# Substitutions in a nanobody against a Nonomuraea WD40 repeat protein

The starting design was a 115-residue nanobody (VHH) set against a WD40 repeat domain-containing protein from Nonomuraea, possibly a single domain of it. Structures and binding effects alike were computed rather than measured, so each is a prediction.

Target sequence: MRVAKVPGQNSFMVASVALAADGRTVLAGYERGSVLVWDLSRGEQLATLPGHSSWIGGVALSDDGRVAVTISRGSGYVWNLADRRSPVRVGAIPRAGVDGEGLDLSADGRTAMIGGQLWNLSNPARPTLVNPVAKEVDGVSLSSDGQVALTTDGAGSATLWRIADPARPVKVAEVAGVGELDLDYLTMYDVKESPGSQATTRCRQ

Starting nanobody: EVQLVESGGGLVQAGESLRLSCAASGSIANALLVGWYRQPPGKQREGVAAIIVNIITQYAESVKGRFAISKANAKNTVYLQMNSLRPEDTAVYYCKVQIGNRNYWGQGTQVTVSS

Here is the predicted structure of the unmutated complex.
Amino acid sequence: MRVAKVPGQNSFMVASVALAADGRTVLAGYERGSVLVWDLSRGEQLATLPGHSSWIGGVALSDDGRVAVTISRGSGYVWNLADRRSPVRVGAIPRAGVDGEGLDLSADGRTAMIGGQLWNLSNPARPTLVNPVAKEVDGVSLSSDGQVALTTDGAGSATLWRIADPARPVKVAEVAGVGELDLDYLTMYDVKESPGSQATTRCRQ
Amino acid sequence: EVQLVESGGGLVQAGESLRLSCAASGSIANALLVGWYRQPPGKQREGVAAIIVNIITQYAESVKGRFAISKANAKNTVYLQMNSLRPEDTAVYYCKVQIGNRNYWGQGTQVTVSS
């Protein structure tokens, strides 16, 4: 079976990829600012998301593939992909920088972490910065429900945050000697808040 | 945290072949992107070859027909077979793996092709 080819873009290569939870919608961001929308099950390019002119440092999709965020140096956009063949740019996040800071989006598409910043996308036409959660991050992960975040500093250390109230993020733990963490599993845990001390994580029974 | 270690670089003559390996410390079976990038002397890093969502393969135009990327999930290893090497292929070669929204880079391996 021949699978679809992603076109070469003037000798520049794919830089970032996102896959929706249904395994069908793929975003591919490229070094020169192209972003392509693919239907993986059909092997078909559906559309191009215009407007970025430099390296695509991050792309993200909601679980249903209907909300997308694209980040390049100096620009960030929010997209409505309800019709994947006719994407609509619905919002902008000015001065979003993703190089080494990361991008993640909640399953419903309403919460984003961009670097150490927490953004509300409930009105995607007017993204609002809610809280600068952390500085000097080089990676972020967000639980599917948007209530727990992990920020990393590039030295193998990570900070776990409870952000169920996005106006008041709470540092829960620091993790030294970082292994892989499943934030959705941690969302199921009973996480305790302790001022000035290390929080504990327990499995739910 | 996945660590990536490249190997297989070295000094070769034009027209010869090399195979680069990139060993991952964790599973890469579900990686959204695995790829090879290179930085020639005095130039910016450029993409060489990539596998996207285990299905779509992309090559830089300058290496098509000469290089082949592959991934062995059972060994958590990405390969780059480089045939008919030219002096302009001289570069530090870096492996990249994207798992979910996280990007991992290797430290690089030097490939030098003499005329």

Residues are numbered sequentially along each chain, not by an antibody scheme. The nanobody's CDR1 and CDR2 covered a hydrophobic patch: Leu32, Leu33 and Ile52 gathered around target Val17, while Val53 and Ile55 reached target Leu40. Framework Tyr37, CDR2 Gln58 and CDR3 Lys96 and Gln98 hydrogen-bonded to the target backbone between Phe12 and Val17. Further along CDR3, Asn101 and Arg102 engaged target strands around Asp104 and Ser141.

Each round altered the current lead, the best design up to that point.

## 1. Ile56Gln

The predicted binding outcome for Ile56Gln in CDR2, relative to the starting design, was a wash. Ile56 had only grazed target Ala4, whereas glutamine packed against target Val6 and hydrogen-bonded to its backbone. The pose shifted, however, making new contacts but separating binder Ile52 from target Val17 and binder Ile55 from target Leu40. Gains and losses may have cancelled, and the substitution was not kept.

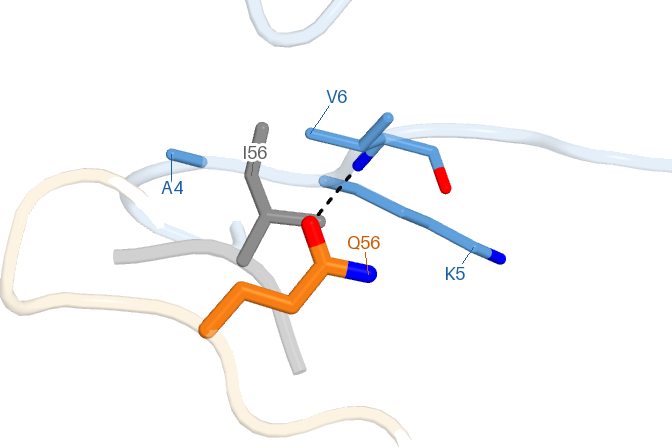
Ile56Gln beside target Ala4, Lys5 and Val6, with the old side chain gray, the new one orange and target residues blue. Throughout, dashed lines are the polar contacts of just the one model drawn; some don't hold up in repeat predictions, and the text doesn't count them.

## 2. Ala50Val/Gln58Thr/Gly100Asp

The model suggested that Ala50Val/Gln58Thr/Gly100Asp left affinity lower than before. In CDR2, Val50 gained packing on target Val14, but the shorter Thr58 lost glutamine's hydrogen bonds to the backbone of target Phe12 and Val14. Asp100 in CDR3, like the glycine, only brushed target Val17. The lost bonds were a plausible cause, although no substitution was tested alone. The lead was unchanged.

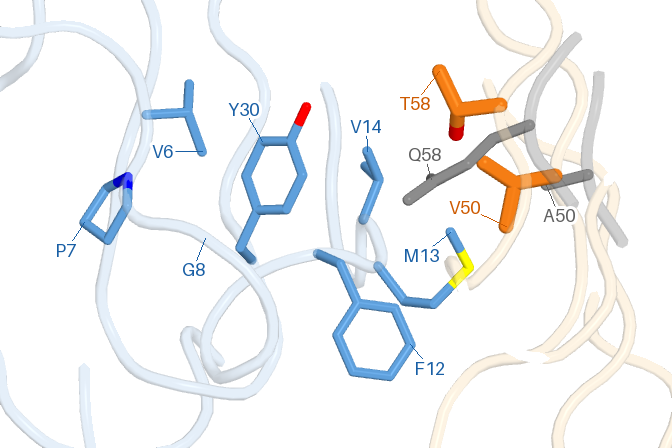
Gln58Thr and Ala50Val with target Phe12, Met13, Val14 and Tyr30.

## 3. Ala50Trp/Ile52Asn/Gln58Ile

Introduced into CDR2, Ala50Trp/Ile52Asn/Gln58Ile gave a predicted affinity that was severely compromised. No reliable pose emerged, so only the old contacts offered clues. Asparagine put a polar group where Ile52 had packed on target Val14 and Val17, Ile58 could not form glutamine's side-chain hydrogen bonds, and tryptophan added considerable bulk near target Met13. Any of these could have contributed, and all were discarded.

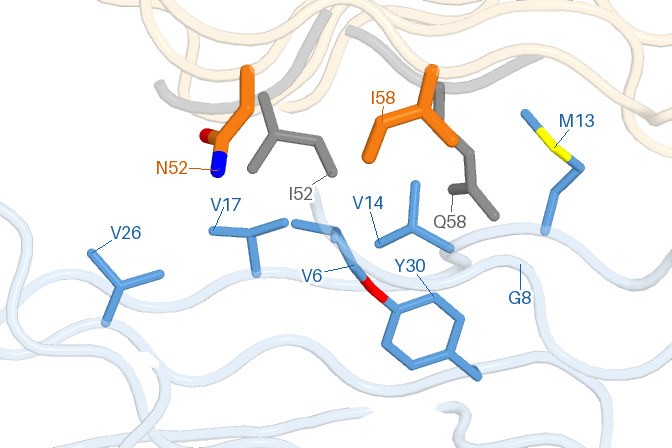
Gln58Ile and Ile52Asn, laid onto the earlier design's pose, near target Met13, Val14 and Val17.

## 4. Leu32Ile/Leu33Tyr/Arg102Ser

With Leu32Ile/Leu33Tyr/Arg102Ser included, the binder was predicted to fall far short of the current lead. Its position on the target was uncertain. The CDR1 leucines had together covered target Val14, Val17, Ala18 and Leu19, and CDR3 Arg102 had hydrogen-bonded to target Ser141. Reshaping the hydrophobic pair while shortening a polar side chain may have disturbed both regions. The variant was dropped.

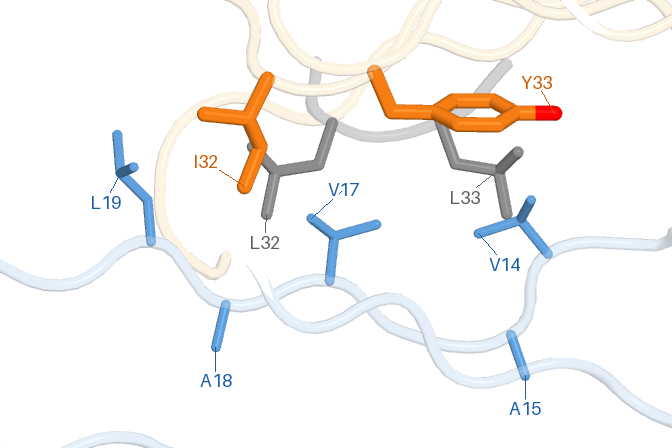
Leu33Tyr and Leu32Ile with target Val14, Val17, Ala18 and Leu19.

## 5. Leu33Tyr/Ala50Arg

The computed outcome of Leu33Tyr/Ala50Arg for engagement of the target was a large loss. Again the complex could not be modeled with confidence. Tyrosine brought a hydroxyl to a CDR1 position facing target Val14 and Val17, and arginine brought a long, charged side chain close to target Met13 and Val14. Either could be costly on a nonpolar surface. Leu33Tyr recurred from round 4, but was never isolated. Neither substitution was retained.

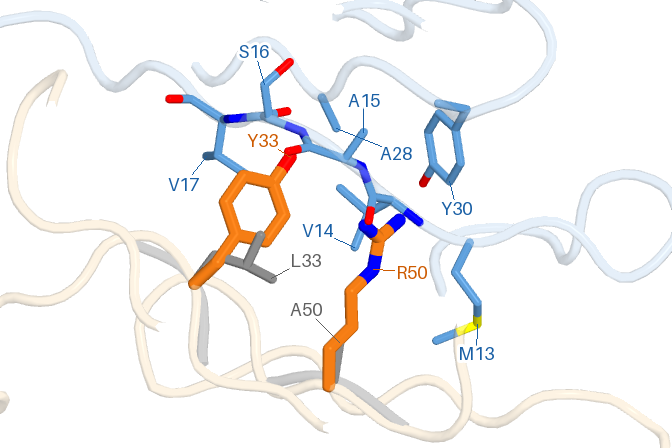
Leu33Tyr and Ala50Arg, laid onto the earlier design's pose, near target Met13, Val14 and Val17.

## 6. Asn54Asp/Thr57Leu

When Asn54Asp/Thr57Leu was applied to CDR2, predicted binding went up. Neither original residue had held a steady contact, nor did Asp54. Leu57, however, packed on target Met1, a suitably nonpolar partner, and formed a main-chain hydrogen bond with target Arg2. Binder Gln58 also traded its bond to the target Val14 backbone for one to target Tyr30. The contacts pointed toward leucine, but the pair was only tested together. This variant became the current lead.

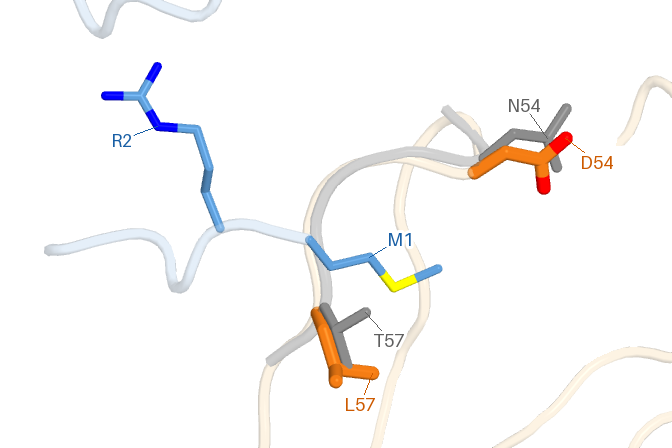
Thr57Leu and Asn54Asp beside target Met1 and Arg2.

## 7. Asp54Ile/Ile55Leu

For Asp54Ile/Ile55Leu, with the current lead as the comparison, the predicted binding outcome was a loss. CDR2 position 54 still had no steady partner, so isoleucine probably left nonpolar surface exposed. Leu55 preserved packing on target Leu40 but lacked the main-chain hydrogen bond between Ile55 and target Arg2. Either effect might have mattered, and the lead stood.

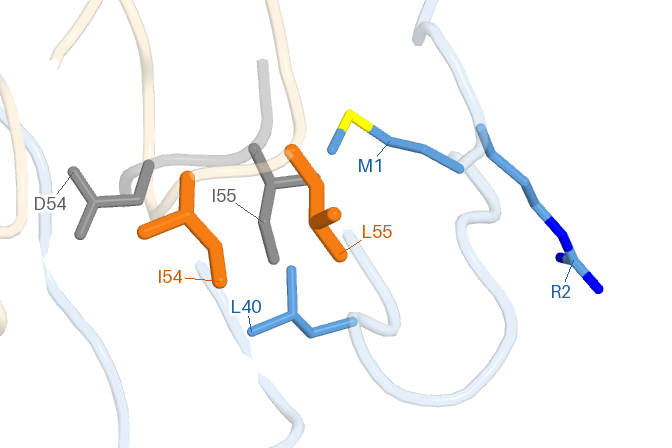
Ile55Leu and Asp54Ile with target Met1, Arg2 and Leu40.

## 8. Ala50Ser/Leu57Phe

The model suggested that Ala50Ser/Leu57Phe left affinity about where it was. Phe57 reproduced leucine's contacts with target Met1 and Arg2, and Ser50, small like alanine, remained at the margin of target Val14. A shift in pose redistributed contacts along target Phe12 to Val14 without evident benefit. These CDR2 substitutions appeared tolerated together but were not carried forward.

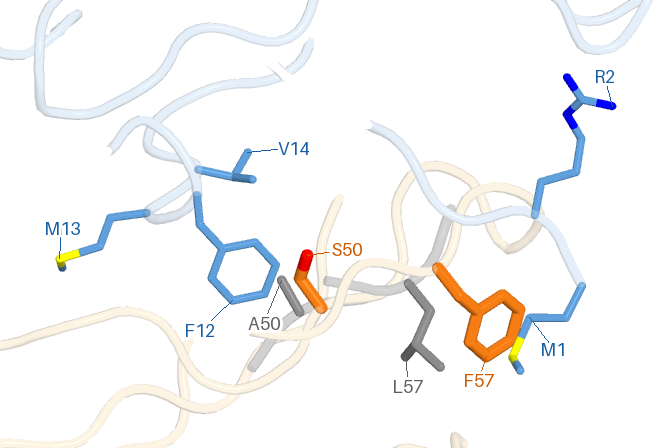
Leu57Phe and Ala50Ser with target Met1, Arg2, Phe12 and Val14.

## 9. Ile52His/Tyr59Phe/Asn103Asp

Once introduced, Ile52His/Tyr59Phe/Asn103Asp gave a modeled affinity that was sharply reduced. No dependable pose was found. Binder Tyr59 in CDR2 and Asn103 in CDR3 had made little or no contact, whereas Ile52 had packed between target Val14 and Val17. As in round 3, a polar replacement for this isoleucine was a likely but unproven cause. The variant was set aside.

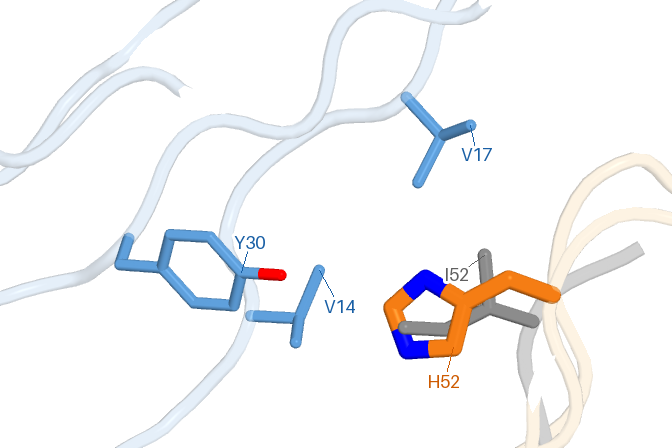
Ile52His with target Val14, Val17 and Tyr30.

## 10. Gly100Arg

With Gly100Arg in CDR3, the binder was predicted to outbind the current lead. Glycine had scarcely reached target Val17, while arginine formed a salt bridge with target Asp104. Binder Leu57 also gained packing on target Val3. This substitution stood alone, so the gain was its own, most plausibly because a long, positive side chain paired with a nearby carboxylate. Aspartate in round 2 had offered no such pairing. Arg100 was carried forward.

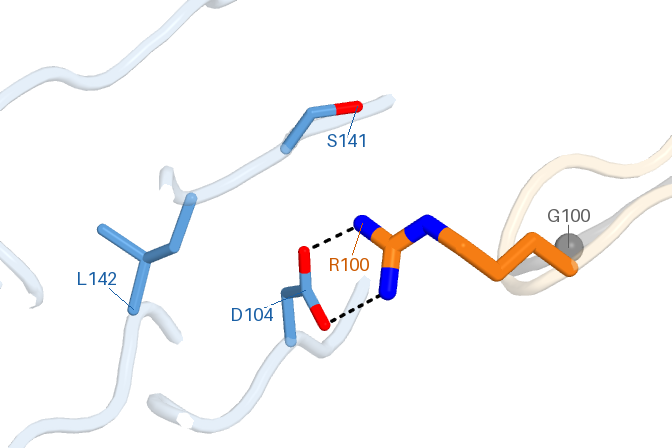
Gly100Arg with target Asp104, Ser141 and Leu142.

## 11. Asp54Gly/Gln58Tyr

The predicted effect of Asp54Gly/Gln58Tyr on target engagement was a large loss. Tyr58 kept the hydrogen bond to the target Phe12 backbone and packed on both Phe12 and Met13, while Gly54, like aspartate, only skimmed target Met1. A backbone hydrogen bond from binder Gly47 to target Glu31 disappeared. The contacts did not explain so large a drop, though glycine may have loosened CDR2. The lead was retained.

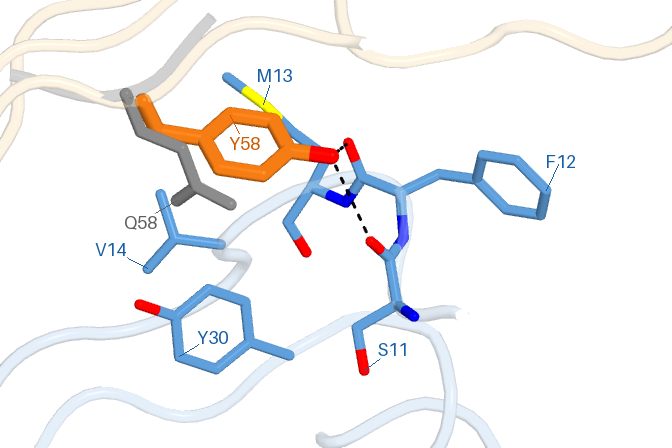
Gln58Tyr with target Phe12, Met13, Val14 and Tyr30.

## 12. Ile55Val/Gln58Glu/Arg102His

When Ile55Val/Gln58Glu/Arg102His was applied, computed binding rose. In CDR2, Glu58 left target Phe12 and Met13 to pack against target Tyr30 and hydrogen-bond with it, a natural pairing for a carboxylate and a phenol. Val55 gave up packing on target Arg2 but held target Leu40. In CDR3, His102 kept the bond to target Ser141 while losing arginine's contacts with target Gly139 and Thr152.

The bond from binder Gly47 to target Glu31 vanished here too, so it was evidently dispensable. The Tyr30 interaction may have driven the gain, but Glu58 was not isolated. All three substitutions entered the current lead.

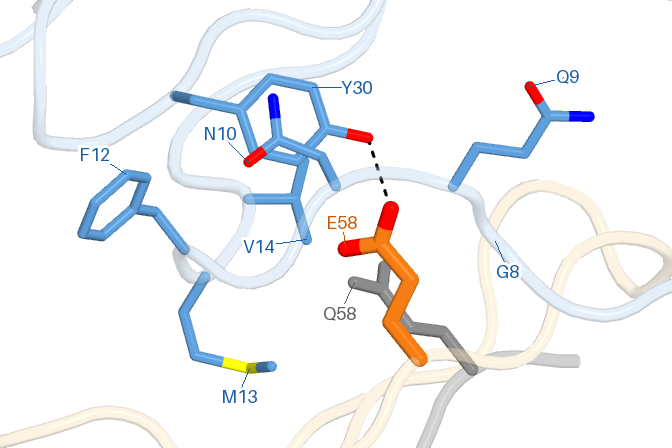
Gln58Glu with target Phe12, Met13 and Tyr30.

## 13. Gln98Thr/Arg100Lys/His102Gln

Against the current lead, the predicted binding outcome for Gln98Thr/Arg100Lys/His102Gln in CDR3 was a heavy loss. Thr98 lost glutamine's packing and backbone hydrogen bond at target Val17. Lys100, despite its positive charge, did not maintain the salt bridge to target Asp104. Gln102 kept the bond to target Ser141 and added one to the target Val140 backbone, which suggested that the cost lay at binder positions 98 or 100. None was kept.

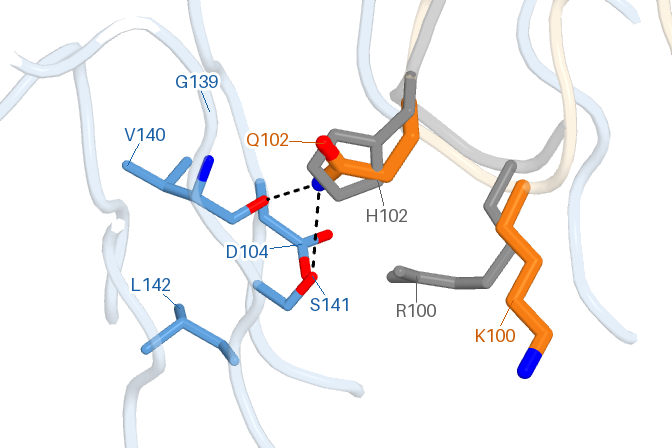
His102Gln and Arg100Lys with target Asp104, Val140 and Ser141.

## 14. Leu33Val

The model suggested that Leu33Val left affinity essentially unchanged. Valine packed on target Val14 and Val17 just as leucine had, so a smaller hydrophobic side chain appeared sufficient at this CDR1 position. The lead kept Leu33.

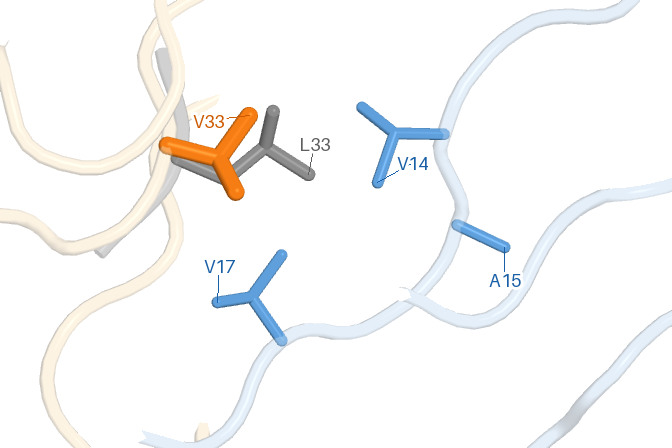
Leu33Val with target Val14, Ala15 and Val17.

## 15. Leu33Trp

Introduced into CDR1, Leu33Trp gave a predicted affinity that was conserved. Tryptophan extended the packing to target Met13 and Ala15, and other contacts appeared, but binder Lys96 lost its hydrogen bond to the Ala15 backbone, possibly offsetting them. Because so large a ring was accommodated, bulk at position 33 alone was unlikely to explain rounds 4 and 5. The lead again kept leucine.

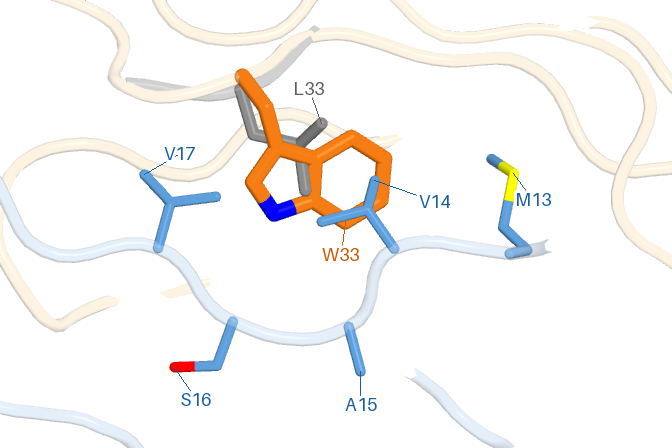
Leu33Trp with target Met13, Val14, Ala15 and Val17.

## 16. Leu32Phe/Tyr59Ser/Gln98Pro

With Leu32Phe/Tyr59Ser/Gln98Pro present, the binder was expected to underperform the current lead by a wide margin. It could not be placed reliably. Phenylalanine may have fitted poorly where CDR1 Leu32 met target Val17 and Leu19. Proline could not reproduce the hydrogen bond from Gln98 to the target Val17 backbone and may have distorted CDR3. Binder Tyr59 had no steady contact to lose. The causes could not be separated, and the variant was dropped.

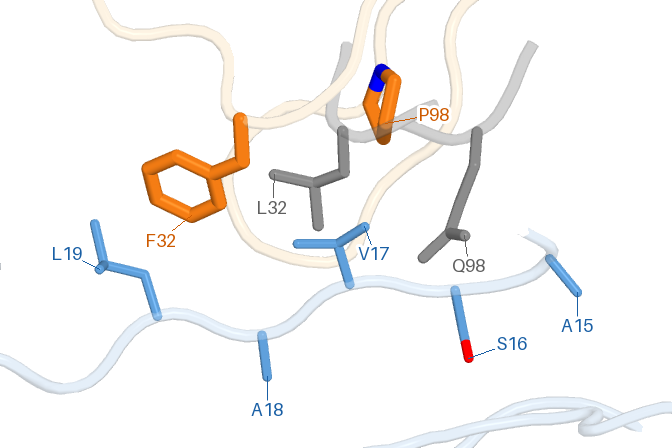
Leu32Phe and Gln98Pro with target Val17, Ala18 and Leu19.

## 17. Leu57Val

The predicted result of Leu57Val for target engagement was no appreciable change. By this stage CDR2 Leu57 only grazed target Lys5 and Val6, and valine was similarly peripheral, near target Arg2, Ala4 and Lys5. The Met1 packing of round 6 had not persisted, which probably left little to lose. Leucine remained.

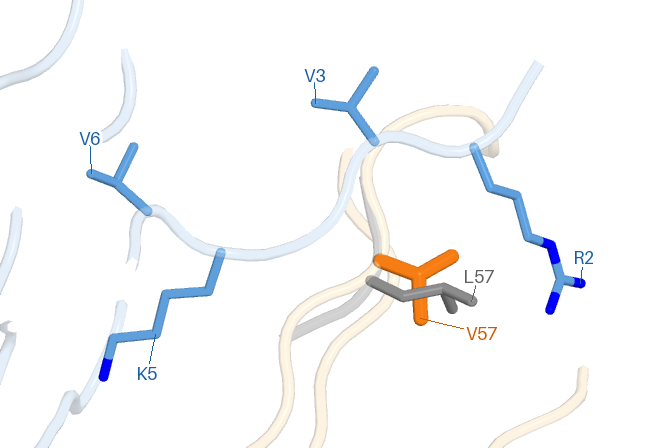
Leu57Val with target Arg2, Val3, Lys5 and Val6.

## The final design and what the target favors

The best design was that of round 12, carrying Asn54Asp/Ile55Val/Thr57Leu/Gln58Glu/Gly100Arg/Arg102His. It was predicted to bind far better than the starting nanobody, with a confidently modeled interface.

Final nanobody: EVQLVESGGGLVQAGESLRLSCAASGSIANALLVGWYRQPPGKQREGVAAIIVDVILEYAESVKGRFAISKANAKNTVYLQMNSLRPEDTAVYYCKVQIRNHNYWGQGTQVTVSS

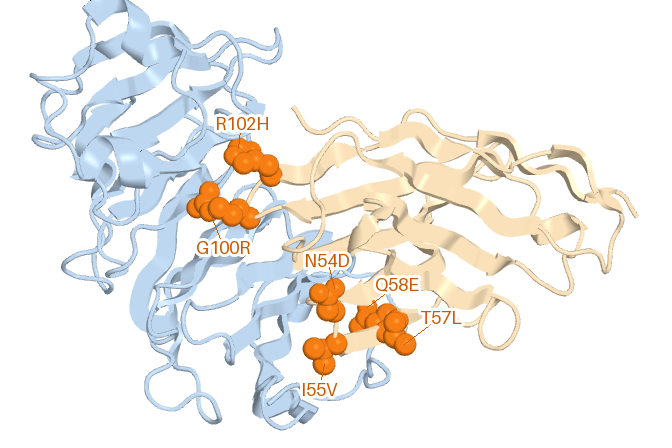
The whole final complex, with the target pale blue, the binder pale orange and side chains that differ from the start as orange spheres.

The predictions favored hydrophobic cover for target Val14, Val17 and Leu19, supplied by binder Leu32, Leu33 and Ile52. Position 33 also accepted valine or tryptophan, whereas every variant that altered Leu32 or Ile52 lost a reliable pose. Aliphatic residues at binder positions 53, 55 and 56 extended this cover to target Val26, Leu40, Val6 and Trp38.

Around that core, the predictions favored polar side chains able to reach specific partners. Binder Tyr37, Lys96, Gln98 and Asn101 bonded to the target backbone, Glu58 met target Tyr30, and a hydrogen-bonding residue at position 102 met target Ser141. Arginine at position 100, paired with target Asp104, was the only gain traced to a single substitution.

The results argued against polar residues at binder position 52, bulk at 50, threonine, isoleucine or tyrosine at 58, and replacement of Gln98 or Arg100, although each warning came from combined substitutions. Additional contacts alone did not improve predicted binding when established ones were lost in exchange.